# Shaping a nanobody around an arginine

An arginine stands out from a helix in the middle of this site, flanked by hydrophobic side chains, with a lysine-bearing strand running alongside. The target is phosphopantetheine adenylyltransferase from Buchnera aphidicola subsp. Acyrthosiphon pisum, and the binder is a nanobody. All structures and binding outcomes here are computed predictions, not measurements.

Target: MNKTAIYPGTFDPITYGHLDIITRATKIFDSITIAISNNFTKKPIFNLKERIELTRKVTLHLKNVKKILGFNDLLANLAKKEKANILIRGVRTIFDFDYEIKLAAINKQIYPDLDSIFLLSSKEVSFISSSFVKEIAKYKGDIKPYLPKEAHSALLRKLNNDSIK

Starting nanobody: QVQLQESGGGLVQAGGSLRLSCAASGSVSSINTIDWDRQAPGKQRELVATIYRDGSTEYADSVKGRFTISRDNAKNTVYLQMNSLKPEDTAVYYCNAFKELGEGEYRYYWGQGTQVTVSS

Numbering is sequential along each chain. The arginine is the target's R56, which the binder meets with T33, D35, F98 and Y108. The binder's CDR3 loop also forms backbone hydrogen bonds with the target's K66, I68 and G70. Each step changes the working design, the best one so far.

## Step 1: T33V/Y108F

Bearing T33V/Y108F, the binder is predicted to bind much more strongly. In CDR1, V33 rests against the target's R56 as threonine did. In CDR3, F108 gives up tyrosine's hydrogen bonds to the target's T59 and R56 backbone but still nestles among R56, L60, V65 and I68. Both changes remove a hydroxyl, which may suit these greasy surroundings. The pair enters the working design.

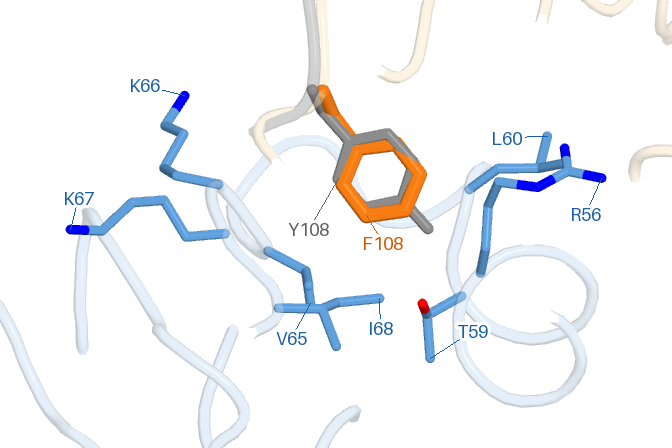
Y108F among the target's R56, T59, L60, V65 and I68, with the old side chain gray, the new one orange and target residues blue. The close-ups each come from a single predicted structure, whose polar contacts are dashed; the text follows the consensus of the predictions, so the two can differ.

## Step 2: F98R/F108Y

When F98R/F108Y is introduced, predicted binding declines sharply. The binder's F98, in CDR3, lay against the target's I52, R56 and I68, but the variant has no reliable pose. Putting a positive charge beside R56 is a plausible cause, though the restored hydroxyl at 108 may contribute.

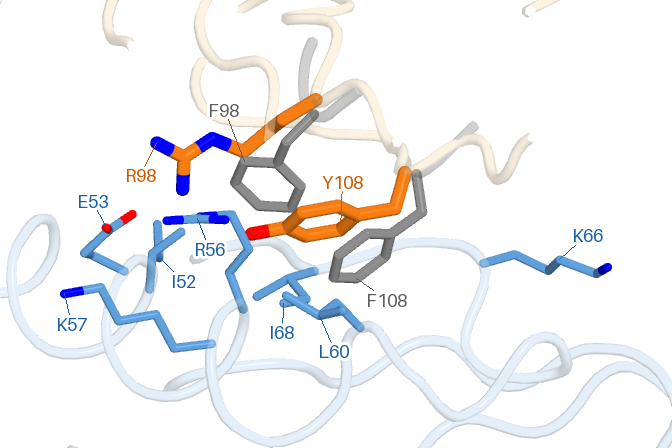
F98R/F108Y laid onto the earlier pose, near the target's I52, R56, L60 and I68.

## Step 3: F98V/Y106W

With F98V/Y106W, modelled binding drops steeply, and no convincing complex forms. The binder's F98 and Y106 both touched the target's I52. Valine may be too short to fill its space, or tryptophan too bulky for its own.

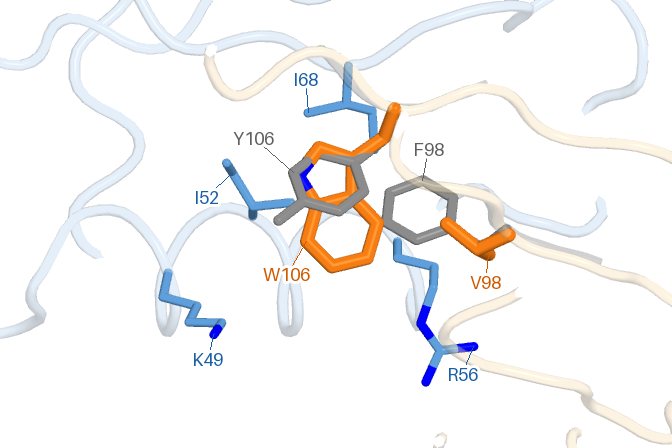
F98V/Y106W laid onto the earlier pose, beside the target's I52, R56 and I68.

## Step 4: E58W/F98W

Against the working design, the E58W/F98W variant's predicted hold is far looser, and its placement is uncertain. Replacing E58 in CDR2 removes a salt bridge to the target's K57, while the larger ring at binder position 98 may crowd the target's I52 and I68.

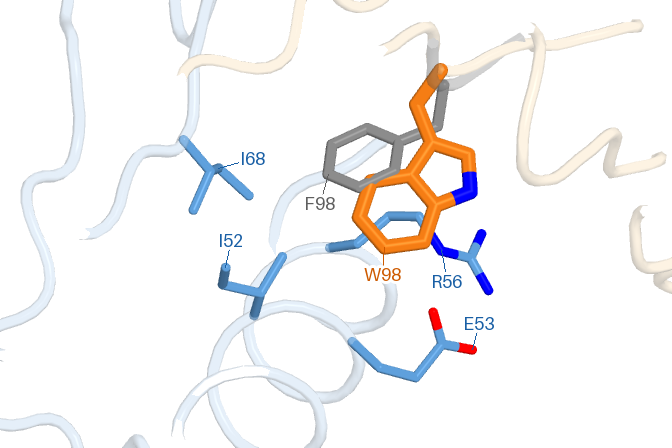
F98W laid onto the earlier pose, by the target's I52, E53, R56 and I68.

## Step 5: G104Y/R107Q

Carrying G104Y/R107Q in CDR3, the binder is expected to bind more strongly. Y104 preserves glycine's backbone hydrogen bond to the target's G70 and adds a ring that covers L48, K49 and I52. The binder's R107 sat near the target's like-charged K67, whereas neutral Q107 hydrogen-bonds to the K66 backbone. Added packing and reduced repulsion could both help, and both changes are kept.

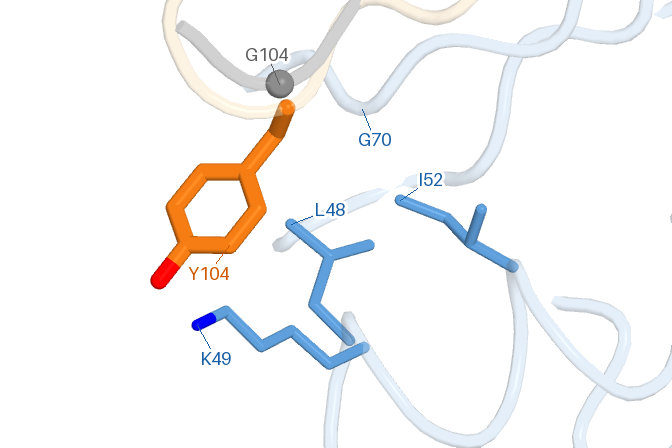
G104Y with the target's L48, K49, I52 and G70.

## Step 6: Y106F/F108G

Once Y106F/F108G goes in, computed binding falls a long way. The binder's F106 makes the same contacts as tyrosine did. G108 retains its backbone bond to the target's K66 but leaves R56, L60, V65 and I68 without the ring, so that vacancy is the likelier cause.

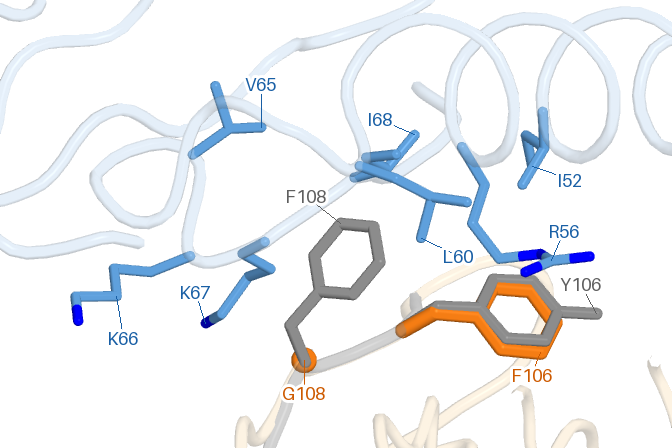
Y106F/F108G near the target's I52, R56, L60, V65 and I68.

## Step 7: V33T/Y104G/F108L

Trying V33T/Y104G/F108L lowers predicted binding substantially. The binder's T33 still touches the target's R56, but G104 uncovers L48, K49 and I52. L108 sits against the target's K66, K67 and I68, leaving R56, L60 and V65. Losing both aromatic patches probably accounts for much of the decline.

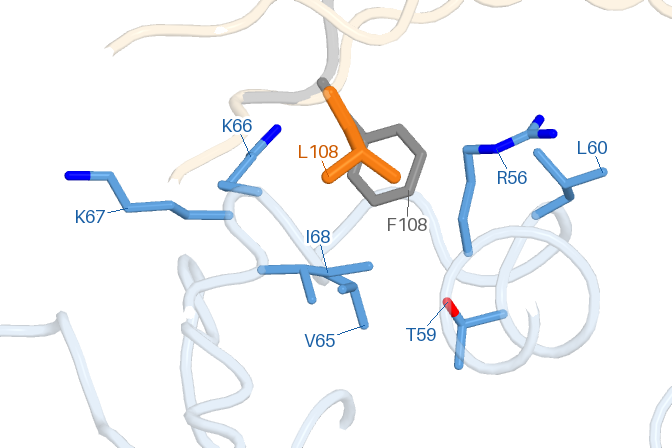
F108L among the target's R56, L60, V65, K66, K67 and I68.

## Step 8: Q107R/F108Y

The Q107R/F108Y variant's modelled grip is much looser. The binder's R107 loses glutamine's bond to the target's K66 backbone and only grazes K66 and K67. Y108 keeps its packing and regains hydrogen bonds to the target's T59 and R56 backbone. Those bonds may not repay the cost of stripping water from a hydroxyl, although the arginine could also be responsible.

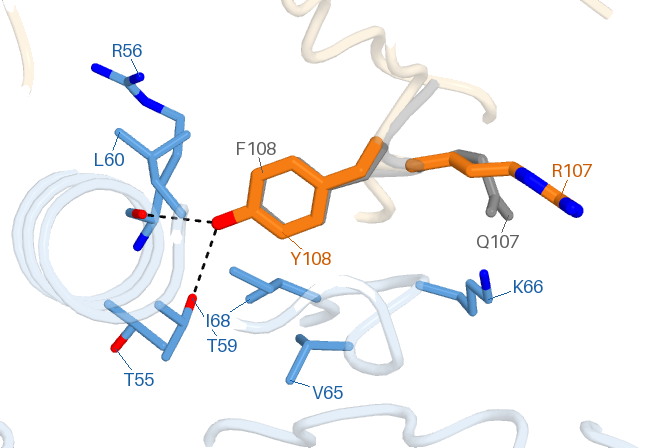
Q107R/F108Y beside the target's R56, T59, L60 and K66.

## Step 9: D35W/E105R/F108L

Bearing D35W/E105R/F108L, the binder has about the same predicted strength. In CDR1, W35 trades the salt bridge with the target's R56 for packing on R56 and L60, the very residues that L108 stops touching. In CDR3, R105 swaps a salt bridge with the target's K67 for one with E82, while now facing K67's like charge. Gains and losses may cancel, and the working design stays as it is.

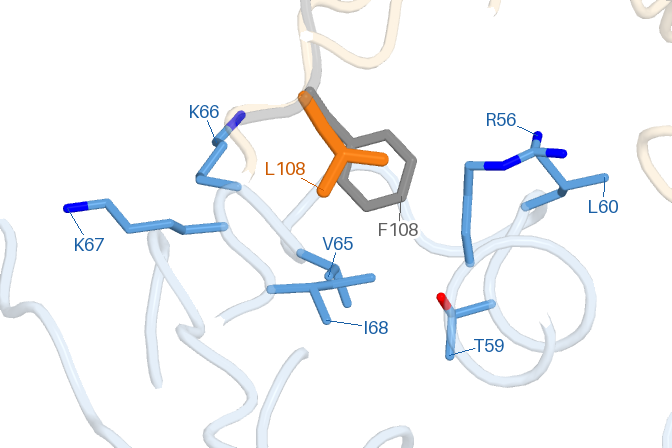
F108L with the target's R56, L60, V65, K66 and I68.

## Step 10: F98L/Y104G/F108L

When F98L/Y104G/F108L is introduced, predicted binding declines heavily, leaving no dependable pose. The binder loses rings that covered the target from L48 and I52 across to L60 and V65. Leucine is hydrophobic too, but probably cannot replace such broad, flat surfaces.

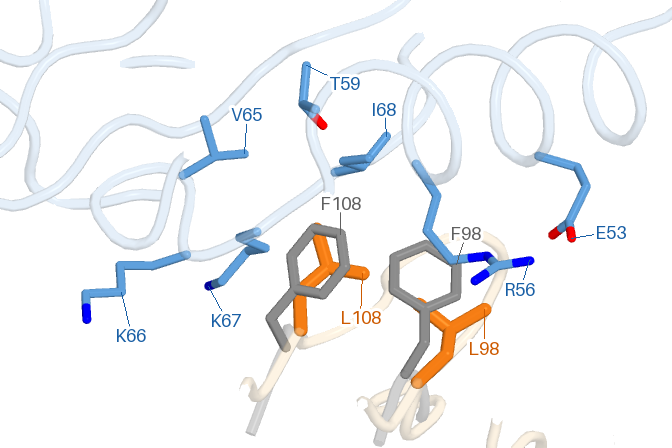
F98L/F108L near the target's R56, V65, K66 and I68.

## Step 11: V33Q/Y104W

With V33Q/Y104W, modelled binding drops sharply, and the binder cannot be placed with confidence. Glutamine brings a longer, polar side chain to the spot beside the target's R56, and tryptophan may fit L48, K49 and I52 less well than tyrosine. Either could be at fault.

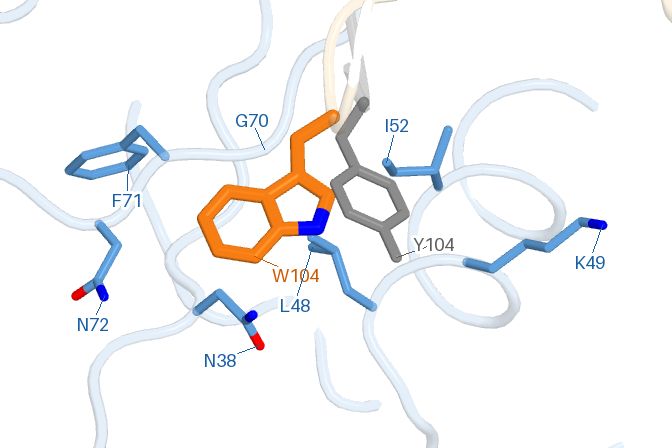
Y104W by the target's L48, K49, I52 and G70.

## Step 12: Y52F/N96D/F108Y

The predicted hold of Y52F/N96D/F108Y is far looser than the working design's. In CDR2, F52 lacks the hydroxyl that bonded to the target's E53 and R56, and now hardly reaches them. Binder position 96 goes from brushing the target's L60 to no lasting contact, while Y108 keeps its packing and bonds to the R56 backbone. The lost bonds at 52 are one plausible cost.

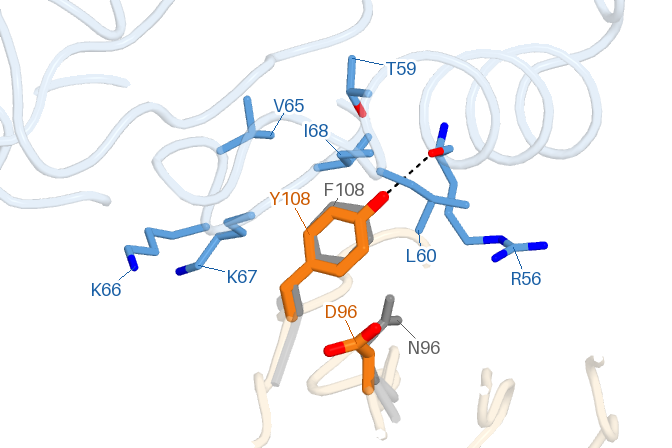
N96D/F108Y near the target's R56, T59, L60 and V65.

## Step 13: D35E/Y106T

Carrying D35E/Y106T, the binder is expected to bind far less strongly, and no trustworthy pose emerges. Glutamate keeps the charge that paired with the target's R56, but its extra length may spoil the geometry. Threonine takes away the ring that lay on the target's I52.

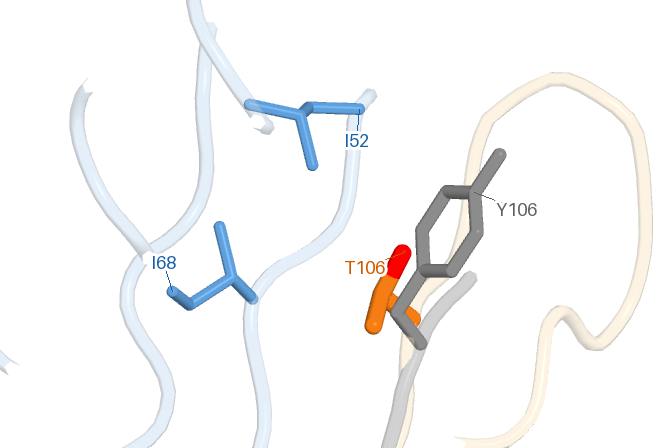
Y106T beside the target's I52 and I68.

## Step 14: Y52G/F98Y

Once Y52G/F98Y goes in, computed binding falls steeply and the pose becomes uncertain. Glycine removes the side chain that bonded to the target's E53 and R56. Tyrosine adds a hydroxyl near the target's I52 and I68, where it may lack a partner.

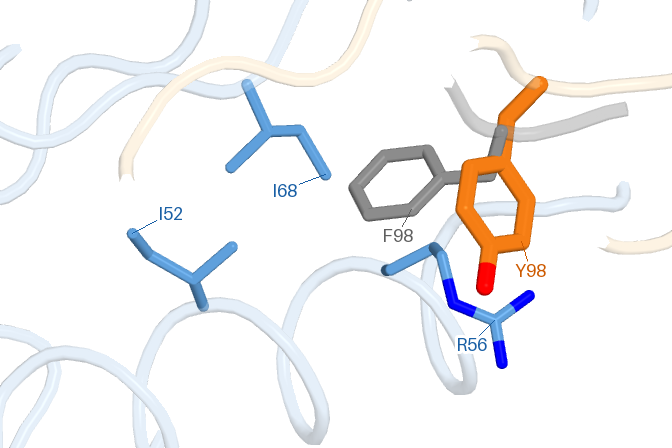
F98Y with the target's I52, R56 and I68.

## Step 15: D35P/F98Y/F108Y

Trying D35P/F98Y/F108Y lowers predicted binding greatly, again without a reliable complex. Proline cannot form a salt bridge with the target's R56 and may distort the binder's strand. Both tyrosines also bring polar tips into largely hydrophobic spots.

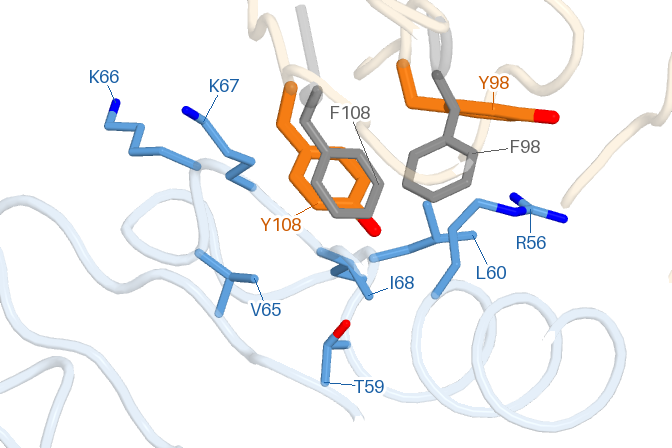
F98Y/F108Y near the target's R56, L60, V65 and I68.

## Step 16: V33S/I34T/G102A

The V33S/I34T/G102A variant's predicted hold is firmer. The binder's S33 only skims the target's R56, where valine packed against it, and positions 34 and 102 make no lasting target contact before or after. The contacts do not explain this gain, which might come from loop shape. All three changes are kept.

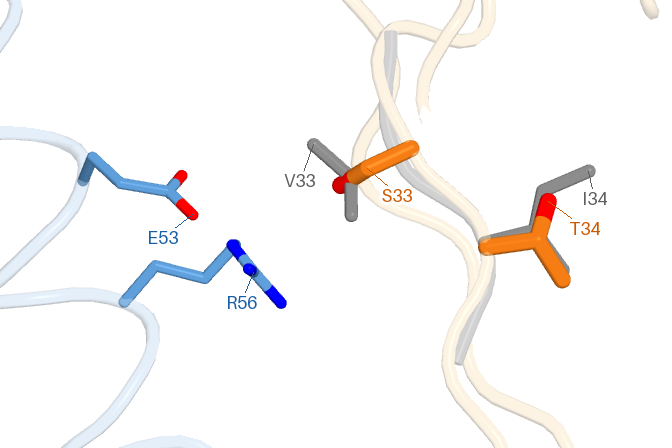
V33S/I34T near the target's E53 and R56.

## What this target wants

The best design comes from step 16 and differs from the start by T33S/I34T/G102A/G104Y/R107Q/Y108F. It is predicted to bind far more strongly, with a confidently modelled interface.

Final nanobody: QVQLQESGGGLVQAGGSLRLSCAASGSVSSINSTDWDRQAPGKQRELVATIYRDGSTEYADSVKGRFTISRDNAKNTVYLQMNSLKPEDTAVYYCNAFKELAEYEYQFYWGQGTQVTVSS

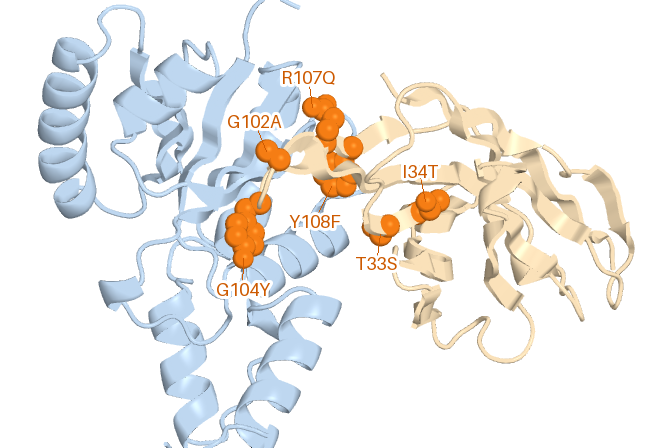
The final complex, with the target pale blue, the binder pale orange and side chains that differ from the start as orange spheres.

Changes always came in groups, so each preference is an inference. The predictions favor an aromatic CDR3 that bonds along the backbone of the target's strand. The binder's F98 covers the target's I52, R56 and I68, and every variant replacing it fared far worse. Y104 and Y106 share the target's I52, while F108 fills the patch around L60 and V65. Leucine at 108 held level only in a variant that included W35.

Around those rings, the predictions favor well-placed polar partners: the binder's D35 for the target's R56, Y52 for E53 and R56, E58 for K57, and neutral Q107 for the K66 backbone. Binder position 33 appears to suit a small side chain. They argue against stripping away the rings, adding hydroxyls at binder positions 98 or 108, and placing arginine at 98 or 107, beside the target's own positive charges.